# Reshaping a minibinder for cytochrome c'

The target was cytochrome c' from Rhodopseudomonas palustris.

Target sequence: QTDVIAQRKAILKQMGEATKPIAAMLKGEAKFDQAVVQKSLAAIADDSKKLPALFPADSKTGGDTAALPKIWEDKAKFDDLFAKLAAAATAAQGTIKDEASLKANIGGVLGNCKSCHDDFRAKKS

Starting binder: GEEEEAEAIREALRESPAAFADRDEEELREAEDLEEGDRILDRFEREAEESGSLDAYLLFMINLFVYYMEVVFAQ

Computed backbone of the complex, before any changes:
């Protein structure tokens, strides 16, 4: 589980990093670049497909991890979140071709992680 | 008072969504625990929604995404 914990941390970091060029375009700090957007979406799609297998039950503990137990309590929901994210990122590769379509369609990709917040927020009772 | 402050935030977000996205990213990075991070995100979501700015909302969604990938799920 030590190796799988390092793998999921690396994949998760890659997913966050993939959004940086898109953020720069939305901020007006970079001009729209379709090839860059395509690369970011492909990375998000590929990484999303890999993540469910990187959270096996025997990796809840026993390594450098404090991952939320809720991930395993609701594993089907967790896996479905990433399946939907992968599908949305893949579909967006076909719809995003310019700045206008970026602004019109990137929300459908990112919005899948509102479920992250809704279903996996930290809470105490 | 409170309504005047809320309207000032909405106007500032419309005028400079990028500056607020940078502030939001920094605040999330400095959160002491996941509960604080979630409260910060709730505030950011409300501010972005109330601004009526698509750019502000999209940048908020990126900050939400990055926080959950790089901080919450990567614990």
């Amino acid at each position: 589980q030590t190796d799988v914990i390092a793998q999921r941390k690396a994949i998760l970091k890659q997913m966050g990093e993939a959004t940086k060029p898109i953020a720069a375009m939305l901020k007006g700090e970079a001009k729209f670049d379709q090839a860059v957007v395509q690369k970011s979406l492909a990375a998000i799609a590929d990484d999303s497909k890999k993540l469910p297998a990187l959270f096996p039950a025997d990796s809840k503990t026993g390594g450098d991890t404090a991952a939320l137990p809720k991930i395993w309590e609701d594993k089907a929901k967790f896996d479905d979140l990433f399946a939907k994210l992968a599908a949305a990122a893949t579909a967006a590769q076909g719809t995003i071709k310019d700045e206008a379509s970026l602004k019109a369609n990137i929300g459908g990709v990112l919005g899948n992680c509102k479920s992250c917040h809704d279903d996996f927020r930290a809470k105490k009772s | 008072g409170e309504e005047e402050e809320a309207e000032a935030i909405r106007e500032a977000l419309r005028e400079s969504p990028a500056a607020f996205a940078d502030r939001d990213e920094e605040e999330l990075r400095e959160a002491e625990d996941l509960e604080e991070g979630d409260r910060i995100l709730d505030r950011f979501e409300r501010e972005a929604e109330e601004s009526g700015s698509l750019d502000a909302y999209l940048l908020f969604m990126i900050n939400l995404f990055v926080y959950y990938m790089e901080v919450v799920f990567a614990q």

Every structure and outcome here was a computer model's prediction, and none was measured.

## The middle of the binder's fourth helix

The first design combined Glu49Leu, Ile62Ala and Leu64Glu. Glu49 had no steady partner, Ile62 rested on the target's Ile22, Ala23 and Leu110, and Leu64 on its Lys114 and His117. After these swaps, the binder was predicted to bind tighter, and this became the working design. Ala62 and Glu64 only grazed the target, while the binder's Val66 reached target Thr19 and its Glu70 paired with target Lys20. Perhaps less bulk at 62 let the helix settle.

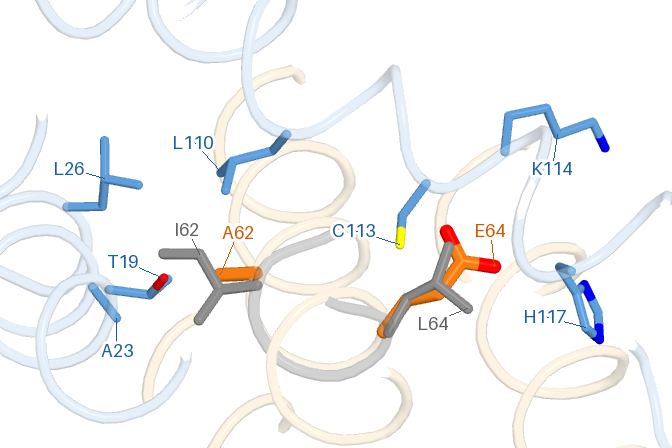
Ile62Ala and Leu64Glu, with old side chains gray, new ones orange, and target residues including Ala23, Leu110 and His117 blue. Here and below, any dashes link polar atoms that lie close in one sampled model; the text goes by what most predictions agree on, which may be fewer bonds.

Next came Leu41Tyr, Phe65Met and Val66Lys. Leu41 had brushed target His117, Phe65 sat among target Met15, Thr19, Leu85, Leu110 and Cys113, and Val66 covered target Gly16 and Thr19. With these swaps, the modelled association seemed to deteriorate, so they were dropped. Tyr41 leaned on His117, but Met65 missed Met15, and Lys66 brought its positive charge near target Lys20. Either of those could have hurt.

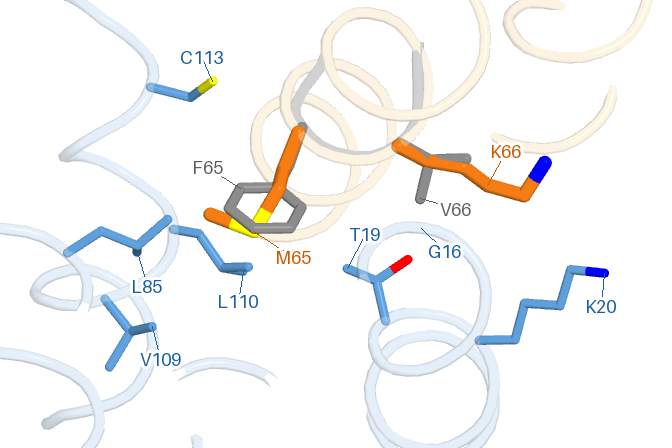
Phe65Met and Val66Lys near target Thr19, Lys20 and Leu110.

Glu64Arg and Val66Arg replaced a glutamate that skimmed target Cys113, Lys114 and His117, and the valine over target Gly16 and Thr19. The predicted effect on binding was neutral, and the working design stood. Arg64 lay against Cys113 and Lys114, and Arg66 hydrogen-bonded to Thr19, but lost salt bridges to target Lys114 and Arg121 may have offset those gains.

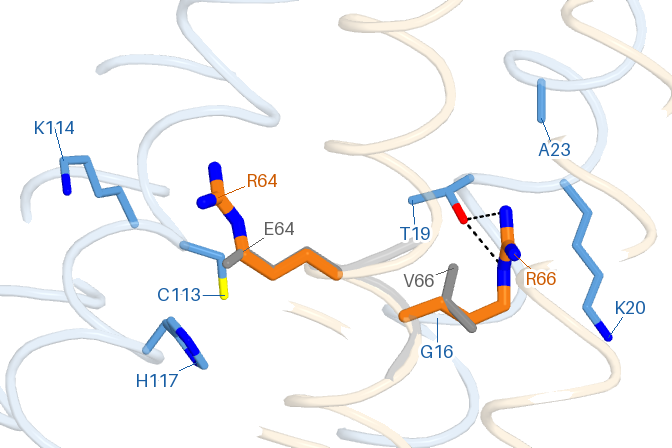
Val66Arg and Glu64Arg with target Thr19, Lys20 and Lys114.

Then came Asp38Tyr and Met69Tyr. Asp38 had bonded to target His117 and Arg121, while Met69 nestled against target Leu12, Met15 and Phe82. With both tyrosines, the binder was expected to bind just as before, and neither was kept. Tyr69 added target Leu85, Cys113 and a hydrogen bond to Asn112, whereas Tyr38 gave up the Arg121 salt bridge, possibly an even trade.

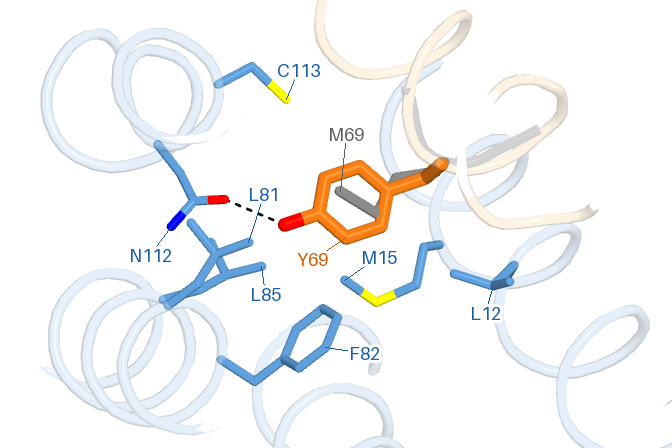
Met69Tyr among target Leu12, Met15, Phe82 and Asn112.

## Along the target's Leu110 to His117

Glu27Arg and Met61Gln changed a residue with no steady target contact and a methionine lying on target Gly107 and Leu110. After these swaps, predicted binding was slightly tighter, and both entered the working design. Gln61 kept only Leu110, and the binder's Glu25 formed a salt bridge with target Lys27. Other bridges disappeared, so the contacts offered no clear explanation.

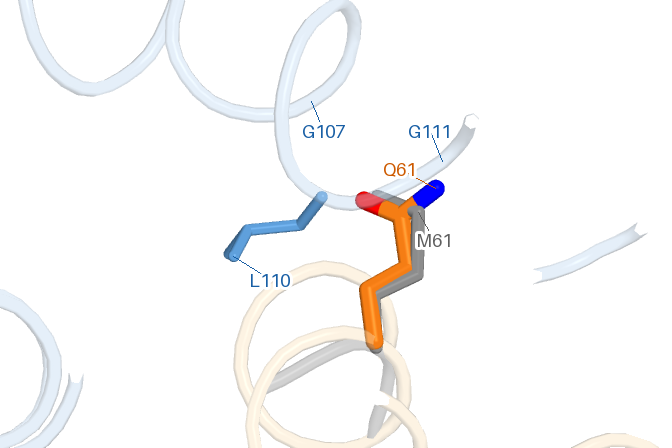
Met61Gln beside target Gly107, Leu110 and Gly111.

Another design paired Glu64Arg with Tyr68Ile. Glu64 by now hydrogen-bonded to target His117, and Tyr68 touched target Cys116 and His117. With this pair, the computed association seemed to hold, and the working design stayed put. Ile68 kept only His117, while Arg64 met target Cys113 and Lys114, perhaps compensating for the missing ring.

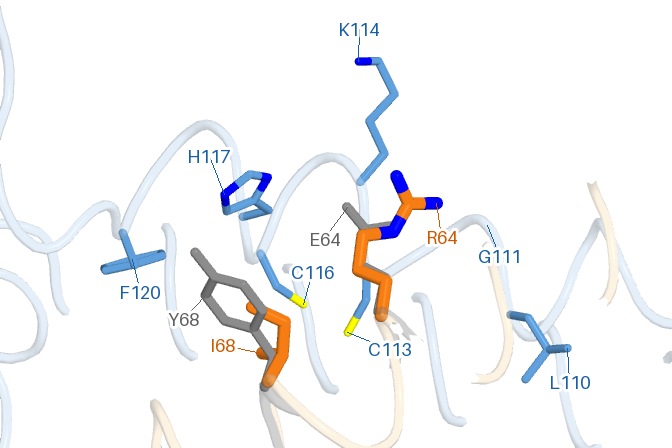
Glu64Arg and Tyr68Ile facing target Cys113, Lys114 and His117.

Gly1Ser and Gln61Met altered the binder's first residue, which had no regular partner, and the glutamine on target Leu110. The predicted effect was slightly positive, and both were carried forward. Met61 regained target Gly107, and the binder's Glu45 again paired with target Lys114. Notice that exchanges in both directions at 61 accompanied small gains, so neither side chain could claim the credit.

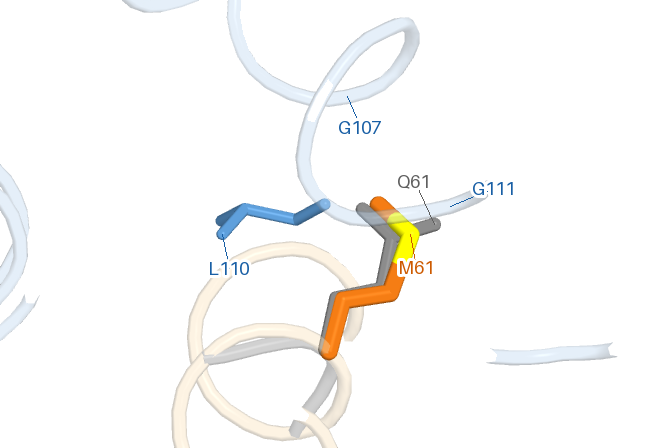
Gln61Met next to target Gly107 and Leu110.

Glu64Met and Tyr68Ser again replaced the glutamate bonded to target His117 and the ring against target Cys116 and His117. With them, the binder was expected to bind about as avidly, and they were left behind. Ser68 touched only Cys116, but Met64 spread across target Cys113, Lys114 and His117. Once more, added contact at 64 may have covered a loss at 68.

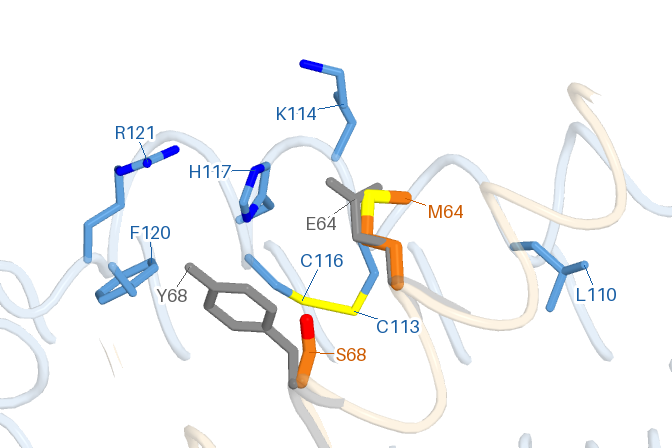
Glu64Met and Tyr68Ser with target Lys114, Cys116 and His117.

## The rim at target Lys27 and the hydrophobic centre

Asp22His and Tyr68Met came next. Asp22 had formed a salt bridge with target Lys27, and Tyr68 lay on target Cys116 and His117. After these swaps, the binder was predicted to bind more loosely, and both were discarded. His22 hydrogen-bonded to target Glu29, and Met68 added target Cys113. Those contacts apparently did not replace the salt bridge, the ring, or both.

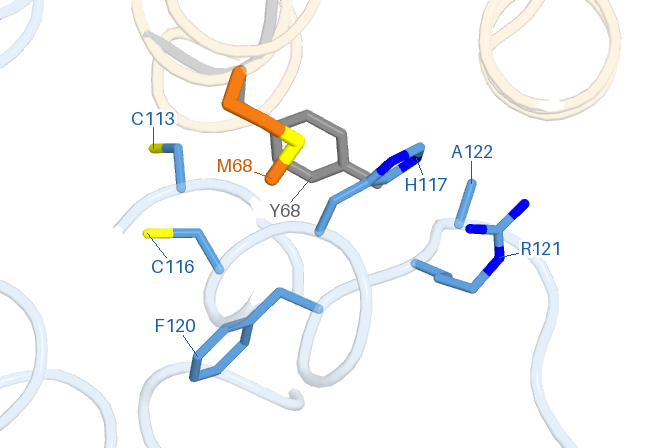
Tyr68Met against target Cys113, Cys116 and His117.

Ala18Tyr and Ala62Gln enlarged two alanines, the first touching target Lys27, the second just reaching target Thr19, Ala23 and Leu110. With these swaps, the modelled association deteriorated sharply, and the working design stood. Tyr18 still touched Lys27, while Gln62 pressed on Ala23 and hydrogen-bonded to Thr19. A preference for a small residue at 62 would fit the first design too, although neither design isolated it.

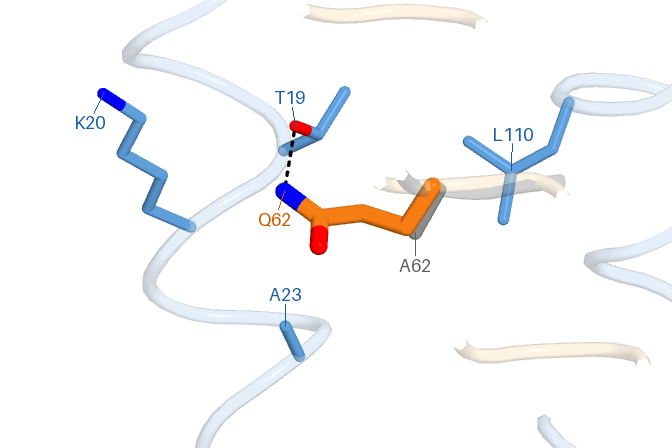
Ala62Gln near target Thr19, Ala23 and Leu110.

Asp38Ala and Phe65Gln replaced an aspartate bonded to target His117 and the Ala122 backbone, and the ring amid target Met15, Leu85 and Leu110. The predicted effect was negative, so neither stayed. Ala38 lost its hydrogen bonds, and Gln65 bonded to target Thr19 but left those hydrophobic neighbours. A polar amide probably suited that pocket poorly, though the loss at 38 could also have mattered.

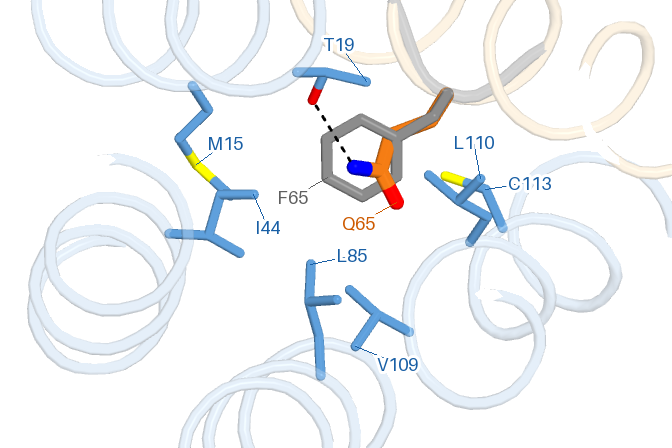
Phe65Gln among target Met15, Thr19, Leu85 and Leu110.

Then came Glu35Leu and Met69Ile. Glu35 had touched target Lys123 and Lys124, and Met69 target Leu12, Met15 and Phe82. With this pair, the binder was expected to bind far less avidly, and the design was set aside. It could not be placed reliably on the target, leaving no contacts to interpret. Conceivably isoleucine, branched near the backbone, fitted poorly where methionine and tyrosine had been accommodated.

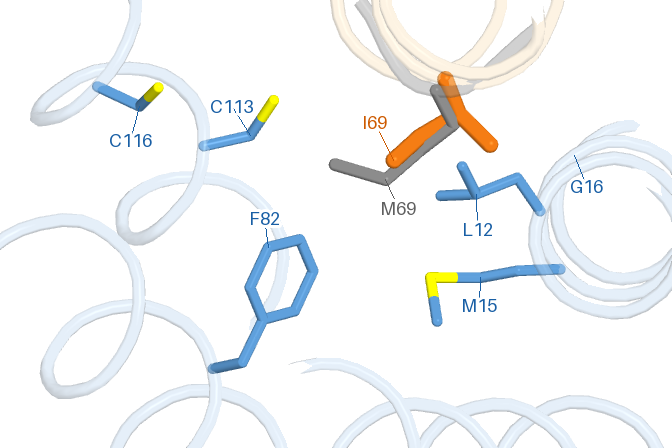
Met69Ile with target Leu12, Met15 and Phe82.

## Around target His117 and the flanking charges

Ala18Glu and Tyr68Val changed the alanine on target Lys27 and the tyrosine on target Cys116 and His117. After these swaps, predicted binding was probably looser, and they were not adopted. Glu18 touched Lys27 without forming a salt bridge, while Val68 traded Cys116 for target Cys113. The smaller side chain may have covered this patch less well.

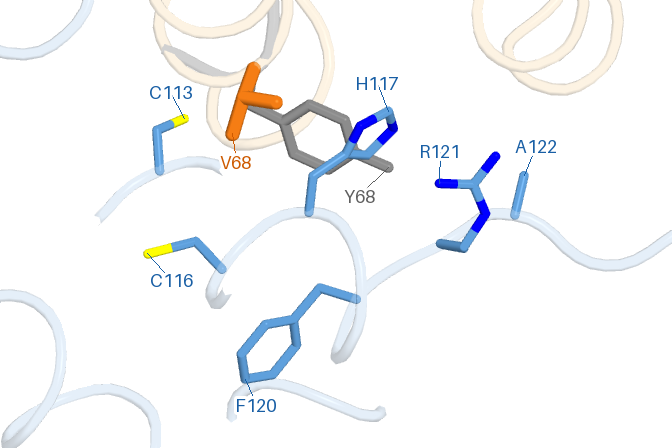
Tyr68Val beside target Cys113, Cys116 and His117.

Glu35Gln and Val72Phe replaced a glutamate bonded to the backbone of target Lys124 and a valine that skimmed target Leu68 and Phe120. With them, the computed association seemed to hold, leaving the working design unchanged. Phe72 settled against target Leu68, Phe120 and Arg121, but Gln35 lost the backbone bond and the binder's Asp42 lost its bridge to Arg121, plausibly cancelling the benefit.

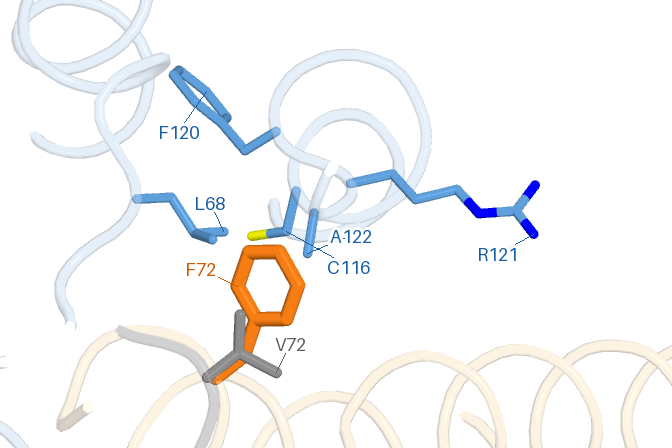
Val72Phe near target Leu68, Phe120 and Arg121.

Leu41Ile and Glu64Arg both involved target His117, which Leu41 brushed and Glu64 hydrogen-bonded. The predicted effect was positive, and this became the working design. Ile41 sat more firmly on His117, Arg64 lay along target Cys113 and Lys114, and the binder's Tyr68 gained a hydrogen bond to His117. A better fit around that histidine seemed likely. Arg64 had appeared earlier in neutral designs, but with other partners, so the credit could not be divided.

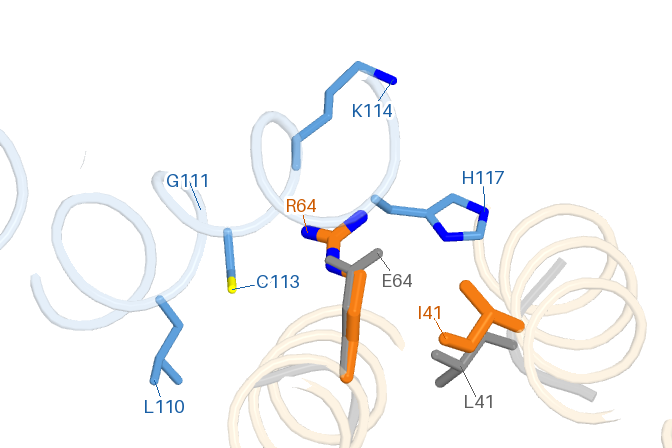
Glu64Arg and Leu41Ile around target Cys113, Lys114 and His117.

Glu47Leu and Arg64Leu changed a residue without a lasting target contact and the arginine on target Cys113 and Lys114. With both leucines, the binder was expected to bind much as before, and neither was retained. Leu64 kept those neighbours and added target His117, suggesting that a positive charge was not essential there.

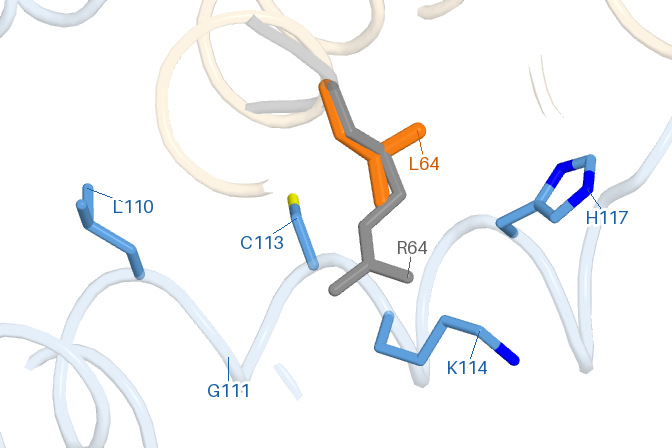
Arg64Leu facing target Cys113, Lys114 and His117.

Ile41Trp, Asp42Gln and Val66Trp came together. Ile41 had touched target His117, Asp42 bonded to target His117 and Arg121, and Val66 covered target Gly16 and Thr19. After these swaps, the binder was predicted to bind more loosely, and all were dropped. Trp41 added target Lys114, but Gln42 abandoned both bonds for contact with target Lys123, and Trp66 lost Thr19. The missing charge or the added bulk could have been responsible.

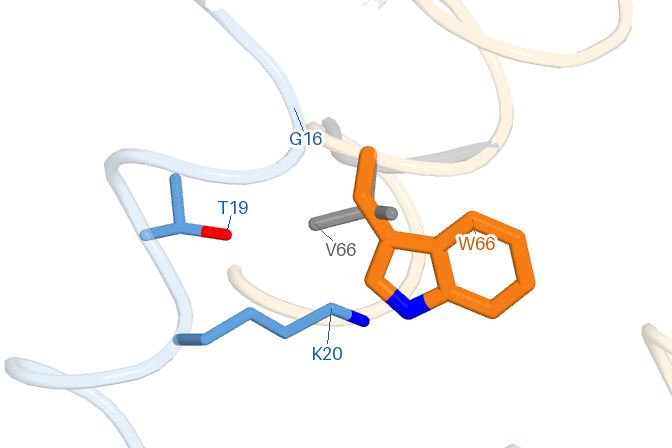
Val66Trp beside target Gly16, Thr19 and Lys20.

Asp55His and Tyr68Leu replaced an aspartate paired with target Lys103 and the tyrosine hydrogen-bonded to target His117. With these swaps, the modelled association seemed to deteriorate, and the working design stood. His55 bonded instead to the backbone of target Leu26, while Leu68 kept the tyrosine's neighbours but had no hydroxyl to offer. Losing either polar link might have been costly.

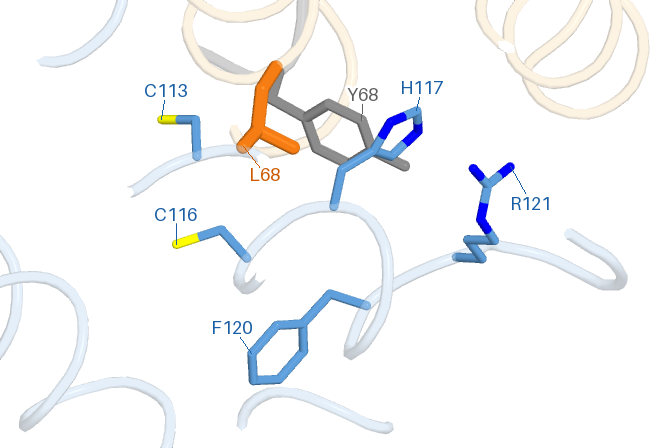
Tyr68Leu against target Cys113, Cys116 and His117.

## The whole interface

The best design overall carried Gly1Ser, Glu27Arg, Leu41Ile, Glu49Leu, Ile62Ala and Leu64Arg relative to the start. It was predicted to bind far better, through a confidently modelled interface.

Final binder: SEEEEAEAIREALRESPAAFADRDEERLREAEDLEEGDRIIDRFEREALESGSLDAYLLFMANRFVYYMEVVFAQ

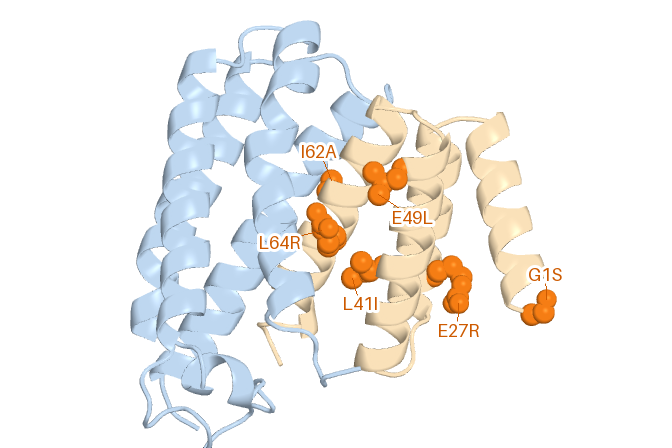
The final complex, with the target pale blue, the binder pale orange, and side chains that differ from the start as orange spheres.

So what did this target want? The predictions favored a hydrophobic face on the binder's fourth helix, with Phe65 against target Met15, Leu85 and Leu110, and methionine or tyrosine at 69 reaching target Leu12 and Phe82. The binder's Leu58, Leu59 and Phe73 extended that face, though they were never varied. Small residues at 62 and 66 suited the surface around target Thr19, although arginine was tolerated at 66. Positions 61 and 64 were permissive.

Around target His117, the predictions favored the binder's Ile41 and Tyr68, and replacing that tyrosine appeared harmless only when 64 changed too. At the edges, they favored aspartates at binder positions 22, 38, 42 and 55, facing target Lys27, His117, Arg121 and Lys103.

They argued against glutamine at 62, isoleucine at 69, losing the ring at 65, and giving up the salt bridges from 22, 42 or 55. Because swaps always came in groups, each of these preferences remained an inference.